# Recognition of an Rrf2 family transcriptional regulator by a helical minibinder

The target is an Rrf2 family transcriptional regulator from Gammaproteobacteria, a member of a family of DNA-binding proteins. The chosen site poses a mixed chemical problem. Acidic and basic side chains lie close together, with a nonpolar patch among them, so a binder must pair each charge with its opposite, keep like charges apart and still bury some greasy surface. The binder is a minibinder of 68 residues. Everything here, structures and outcomes alike, is computed; no design was made or tested in a laboratory.

Target sequence: MQIAKSTDYALRVLIYAFSKQRELVTQQEIADFFDISREHLRKIVHELAKGGFLVTRRGKNGGIALARHASEINVAEVVMLFETKAALIDCDGMACVLSSNCRLRSVFNEADRSFMQTLAKYSLADIVNDSTQRLIFA

Starting binder sequence: SRENYEYFRDNQAALFRVMRDAGFTEEQMLTFRDIILNTEEGRDLLDFSDDATDEEKLDIARRILALQ

On the target, the acids E47, E77, E83 and D112 share the site with the bases K43, K50, K85, R68 and R113, while M80, L81 and M116 supply nonpolar surface. The starting binder meets them mainly through its helices 1 and 2, with a smaller contribution from helix 3. Each round below edits the current lead, which at first is this starting design.

Round 1. The edits are M29A and T31Y, both on binder helix 2. Together they make predicted binding far weaker, and the starting design remains the current lead. M29 lies against target E77, and T31 hydrogen-bonds to target R113. The model finds no settled placement for the edited pair, so the old contacts cannot be counted on. One edit removes bulk and the other adds it, and the round cannot say which matters more.

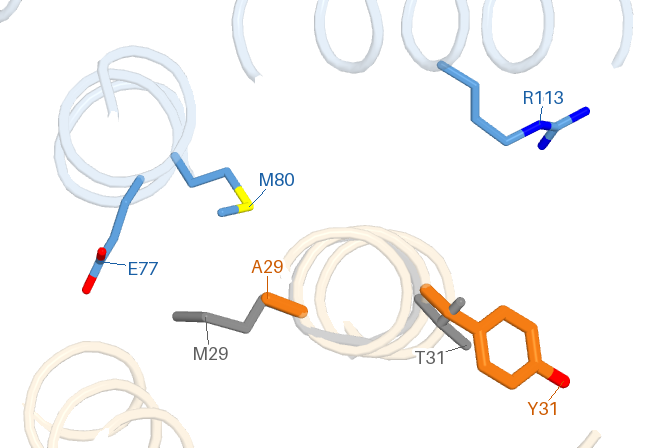
Binder edits M29A and T31Y near target E77, M80 and R113, with the old side chains in gray, the new ones in orange and the target's residues in blue. Each close-up shows one of several predicted models, with close polar atoms joined by dashes; the description keeps to bonds found in a majority of the models.

Round 2. R20L on helix 1 is combined with N38T on helix 2. The double edit underperforms the current lead by a wide margin in silico and is dropped. R20 makes a salt bridge with target E77, hydrogen-bonds to the backbone of G51 and rests on F53; N38 hydrogen-bonds to N109. Neither new side chain is placed with confidence. Leucine has no charge to offer E77, a likely part of the loss, though the share due to N38T is unknown.

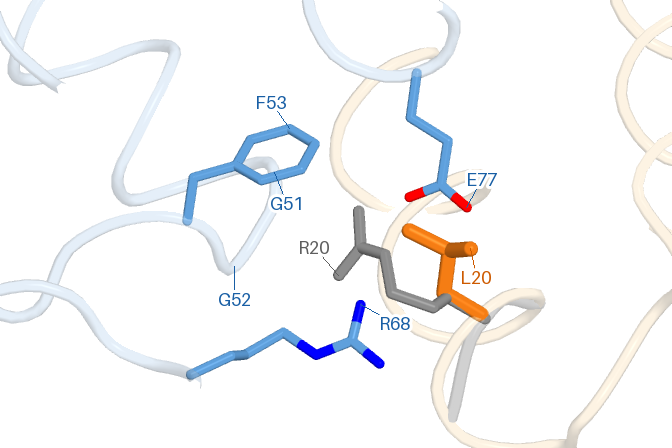
Binder edit R20L, laid onto the earlier design's pose, near target G51, G52, F53, R68 and E77.

Round 3. R33Q changes a helix 2 arginine to glutamine. Computed binding goes down sharply, so the current lead is kept. R33 pairs with target D112 and also lies against M80 and T84, whereas Q33 has no reliable modelled position. Glutamine is polar but uncharged, so the loss of the charge pair with D112 is a plausible cause.

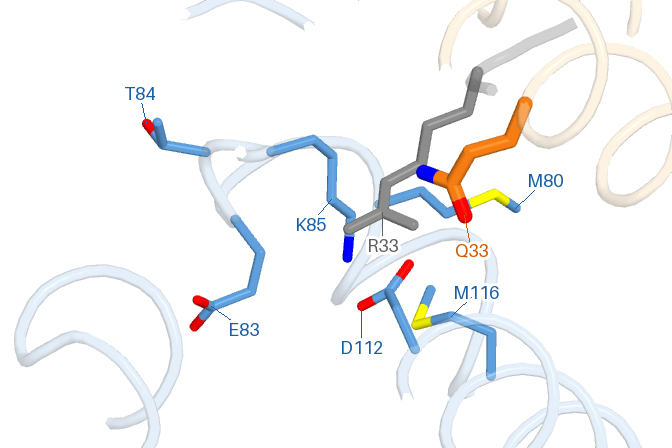
Binder edit R33Q near target M80, E83, T84, K85, D112 and M116.

Round 4. F16I replaces a helix 1 phenylalanine with isoleucine. The variant is less likely to bind, by the model, and the current lead stands. F16 covers target M80 and L81, part of the nonpolar patch; I16 cannot be placed with confidence. Isoleucine is also nonpolar but lacks the flat aromatic ring, which may be what this patch favors.

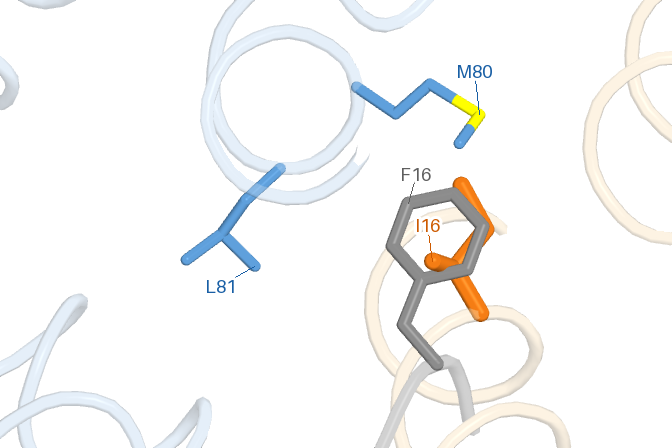
Binder edit F16I near target M80 and L81.

Round 5. R33L returns to the helix 2 arginine, this time with leucine. Predicted binding is much weaker than the current lead's, which is retained. The same contacts are at stake, the salt bridge to target D112 and the packing on M80 and T84, and the new side chain again has no dependable pose. Leucine could suit M80 but cannot answer the charge of D112, which probably counts against it.

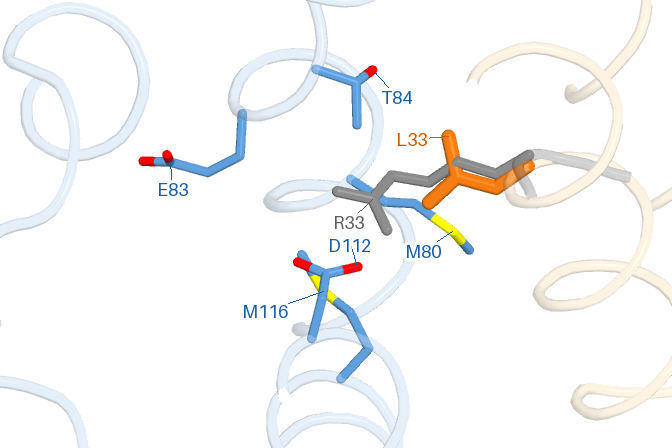
Binder edit R33L, laid onto the earlier design's pose, near target M80, E83, T84, D112 and M116.

Round 6. E6Y puts tyrosine in place of a helix 1 glutamate. Predicted binding is essentially unchanged, and the edit is not carried forward. E6 forms a salt bridge with target K43; Y6 has only slight contact with K43 and E47. Elsewhere, binder E27 loses its hydrogen bond to Q117. The near tie suggests that the E6 charge pair adds little by itself in the model.

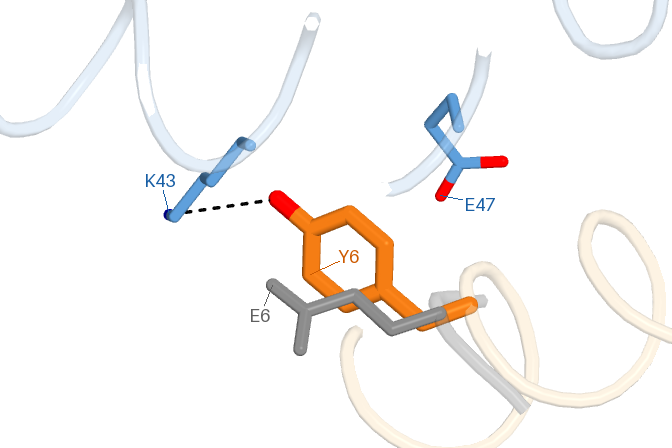
Binder edit E6Y near target K43 and E47.

Round 7. R17E reverses a charge on helix 1. The variant comes out level with the current lead in silico, and the lead does not change. R17 lies against target G51 and G52, while E17 makes only light contact with K50 and G52. Nearby, binder D10 gains packing on K50 as A13 loses it. Glycines carry no side-chain charge, which may be why the reversal costs so little here.

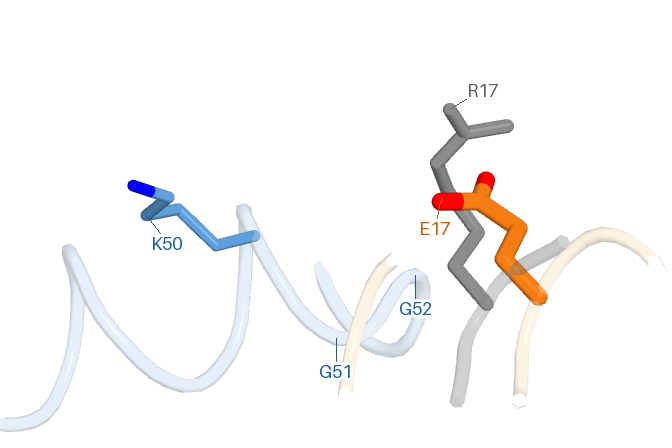
Binder edit R17E near target K50, G51 and G52.

Round 8. E26D and L37A both shorten side chains on helix 2. As a pair they lower computed binding, and the current lead remains. E26 touches target N74 and E77, with its negative charge uncomfortably near that of E77; L37 covers T84 and A87. Neither replacement has a trustworthy position. Aspartate keeps the unfavorable charge and alanine offers less nonpolar surface, so either edit could contribute.

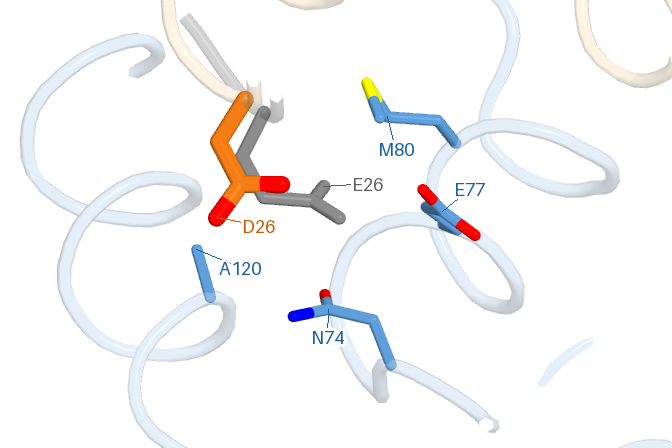
Binder edit E26D near target N74, E77, M80 and A120.

Round 9. E40K swaps an acid for a base on helix 3. This variant outperforms the current lead in silico and becomes the new one. Neither E40 nor K40 holds a steady contact with the target, so the interface contacts do not explain the gain.

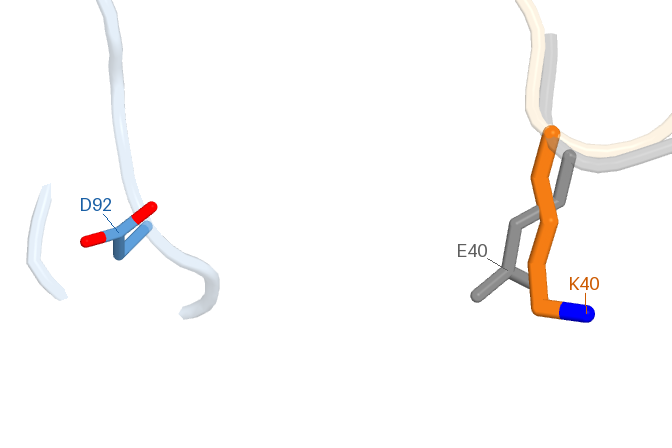
Binder edit E40K, with target D92 drawn.

Round 10. D21W replaces an aspartate on helix 1 with tryptophan. The model rates it far less likely to bind, and the lead with K40 stays in place. In that lead, D21 forms a salt bridge with target R68; W21 has no confident placement. Tryptophan is large and uncharged, so it cannot replace the charge pairing with R68, a probable reason for the drop.

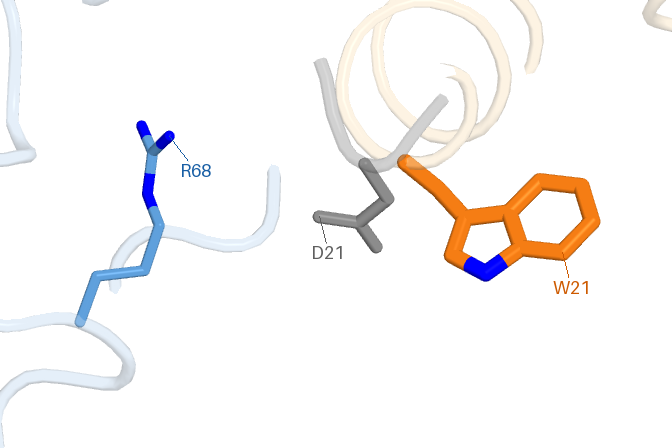
Binder edit D21W near target R68.

Round 11. D10Y on helix 1 is joined with R33Y on helix 2. Computed binding falls steeply, and neither edit is kept. D10 hydrogen-bonds to target H46 but sits near the like charge of E47. R33 pairs with D112, reaches the backbone of E83 and packs on M80 and M116. Both tyrosines lack a settled pose. The missing positive charge at position 33 likely hurts, but the effect of D10Y is not separated from it.

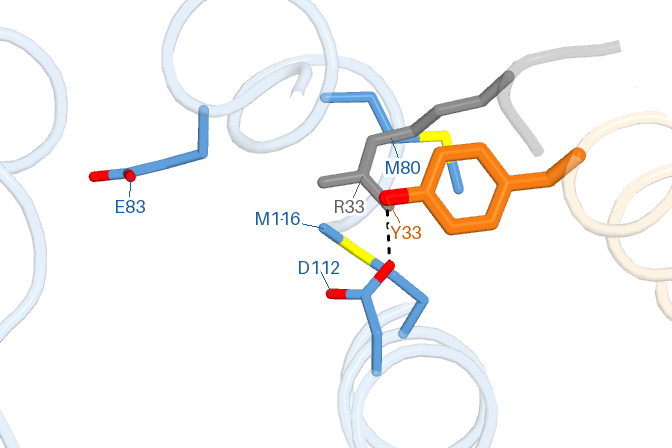
Binder edit R33Y near target M80, E83, D112 and M116.

Round 12. D10L and M29R are made together. The result underperforms the current lead heavily in silico, and the lead is unchanged. L10 gives up the hydrogen bond to target H46 but packs on H46, E47 and K50, while R29 stays on E77 and adds a salt bridge with it. Binder R20 loses its packing on F53, and E26 its contact with N74. The new contacts look reasonable on paper, so they do not account for so large a loss.

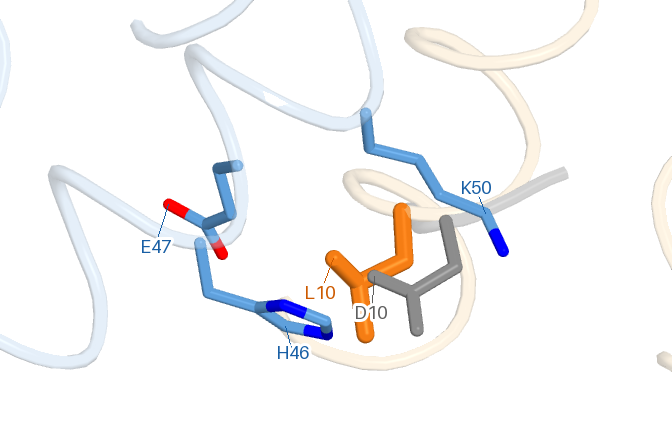
Binder edit D10L near target H46, E47 and K50.

Round 13. E27R reverses a charge on helix 2. Predicted binding is far weaker, and the current lead holds. E27 makes a salt bridge with target R113 and a hydrogen bond to Q117, and its backbone also hydrogen-bonds to R113. R27 cannot be placed reliably. An arginine here would set positive against positive at R113, the likeliest explanation.

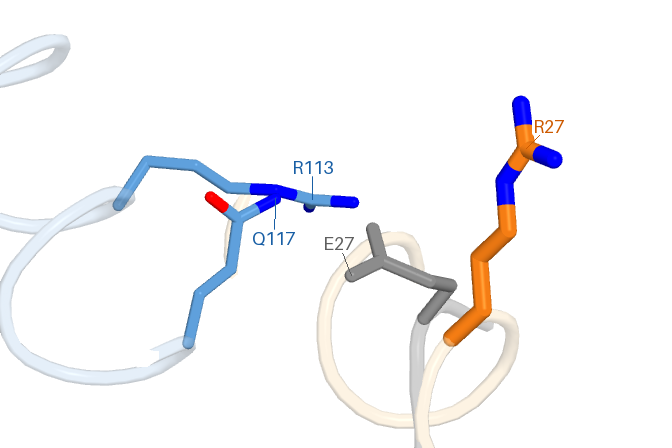
Binder edit E27R near target R113 and Q117.

Round 14. E26M exchanges a helix 2 glutamate for methionine. Computed binding goes up, and the edit joins K40 in the new current lead. E26 touches target N74 and E77 with its negative charge close to that of E77; M26 packs on E77, M80 and A120 instead. Binder L30 gives up its packing on M80. Removing a like charge while adding nonpolar contact probably helps.

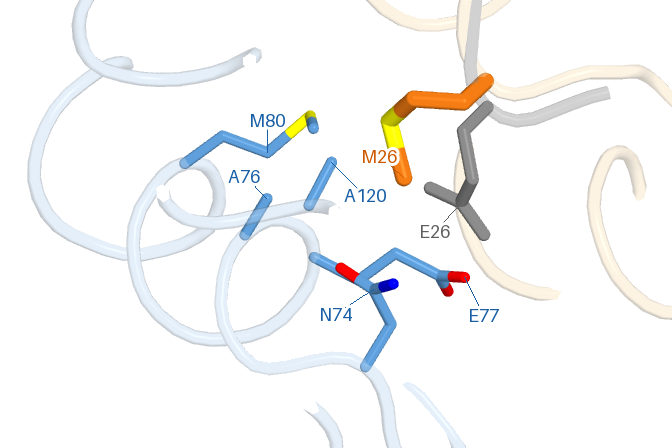
Binder edit E26M near target N74, A76, E77, M80 and A120.

Round 15. F16A cuts the helix 1 phenylalanine down to alanine. The variant is less likely to bind, by the model, than the current lead, which is kept. F16 packs on target M80, and A16 reaches nothing steadily. Binder L30 regains M80 and D10 gains a salt bridge with K50, but D10 loses its hydrogen bond to H46 and A13 its packing on K50. The lost aromatic bulk is a reasonable cause, in keeping with F16I.

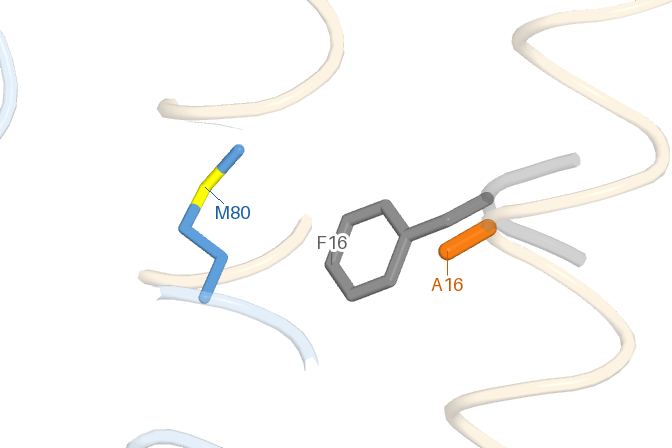
Binder edit F16A near target M80.

Round 16. R20M tests the helix 1 arginine alone. Predicted binding drops by a large amount, so the current lead continues. M20 still packs on target F53 and E77, but the salt bridge with E77 and the hydrogen bond to the backbone of G51 are gone. The whole pose shifts, and binder R9 loses its packing on E47. Packing alone apparently cannot stand in for arginine's charge and hydrogen bonding.

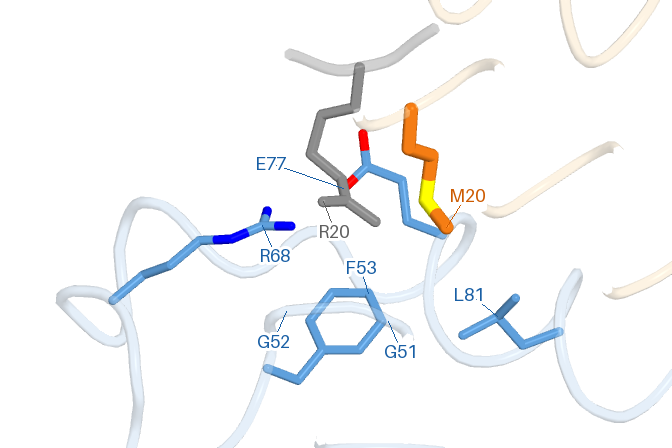
Binder edit R20M near target G51, G52, F53, R68, E77 and L81.

Round 17. R20K on helix 1 comes with E27Y on helix 2. The pair is much worse than the current lead in silico and is set aside. K20 keeps the salt bridge with target E77 but loses the hydrogen bond to the G51 backbone and the packing on F53. Y27 only grazes R113, where E27 had a salt bridge. Tyrosine's lack of negative charge is a likely cost, but the two edits cannot be weighed separately.

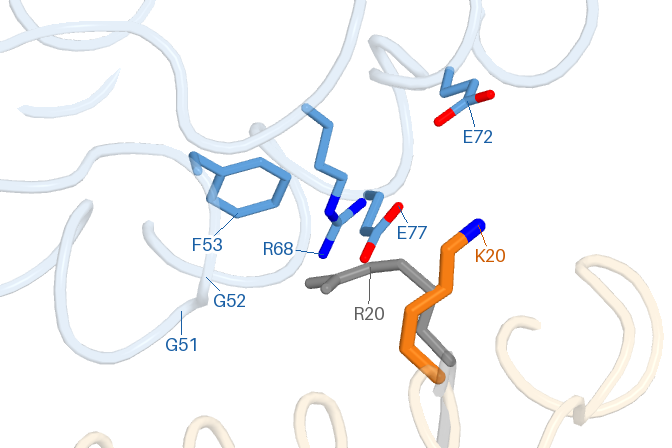
Binder edit R20K near target G51, G52, F53, R68, E72 and E77.

Round 18. D21M replaces the helix 1 aspartate with methionine. It is far less likely to bind, by the model, and the current lead survives. In this lead D21 has only faint contact with target R68, and M21 has no steady contact at all. Binder L37 gains contacts with N109 and D112, while R9 loses its packing on E47. Losing a negative charge near R68 may contribute, but so slight a contact does not fully explain the size of the drop.

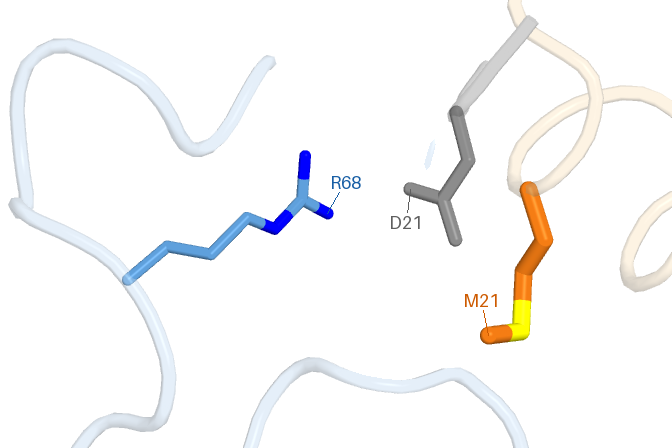
Binder edit D21M near target R68.

Round 19. A14E on helix 1 is paired with K40R on helix 3. Predicted binding is stronger than the current lead's, and both edits are carried forward with M26. A14 hardly meets target K50, whereas E14 packs on it and forms a salt bridge. R40, like K40, has no steady target contact. Opposite charges at E14 and K50 offer a plausible reason, though the pair was never split, so the gain cannot be assigned to either edit.

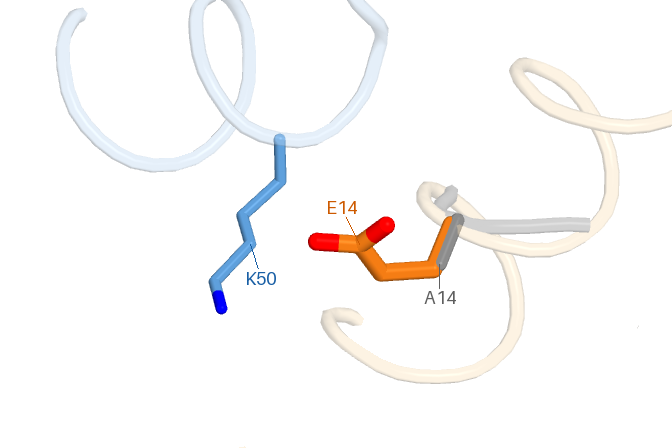
Binder edit A14E near target K50.

The last current lead is the best design overall, and its predicted binding is far stronger than the starting design's. It differs from the start by A14E, E26M and E40R.

Final binder sequence: SRENYEYFRDNQAELFRVMRDAGFTMEQMLTFRDIILNTREGRDLLDFSDDATDEEKLDIARRILALQ

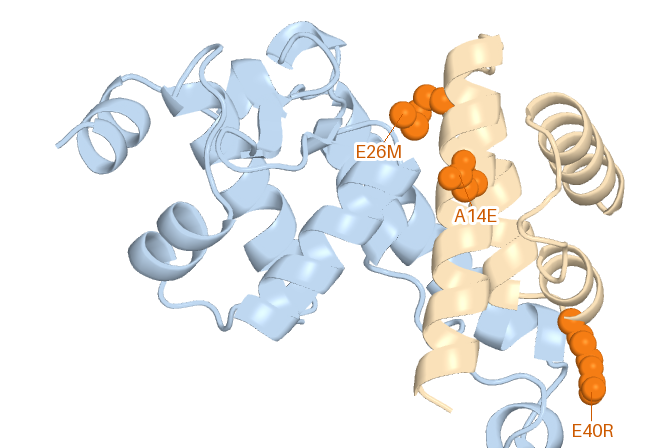
The whole final complex, with the target in pale blue, the binder in pale orange and the side chains that differ from the start as orange spheres.

What this target wants from a binder, so far as the predictions go, is a set of well-matched charges around a modest nonpolar core. On helix 1, position 20 favors arginine, which serves target E77, the G51 backbone and F53 at once; methionine alone fails badly, and leucine and lysine fail in pairs. Position 21 favors aspartate near R68, since both uncharged replacements lose heavily, though the contacts only partly show why. Position 16 favors phenylalanine against M80, with isoleucine and alanine both weaker.

On helix 2, position 33 calls for arginine to meet D112; glutamine and leucine each fail alone, and tyrosine fails in a pair. Position 27 calls for glutamate opposite R113. A basic residue there is best avoided, and tyrosine also fares badly, though only alongside R20K. Position 26 prefers nonpolar methionine to an acid facing E77.

Other lessons are looser. Glutamate at position 14 suits K50 on charge grounds, but its benefit is not isolated. Positions 6 and 17 tolerate the single changes tried. Lysine at position 40 helps for reasons the contacts do not reveal, and arginine's advantage over it is unproven. Positions 10, 29, 31, 37 and 38 were changed only in combination, so their individual needs remain open. Above all, the predictions favor keeping the arginines and acids that already face an opposite charge, and removing an acid where it faces another acid.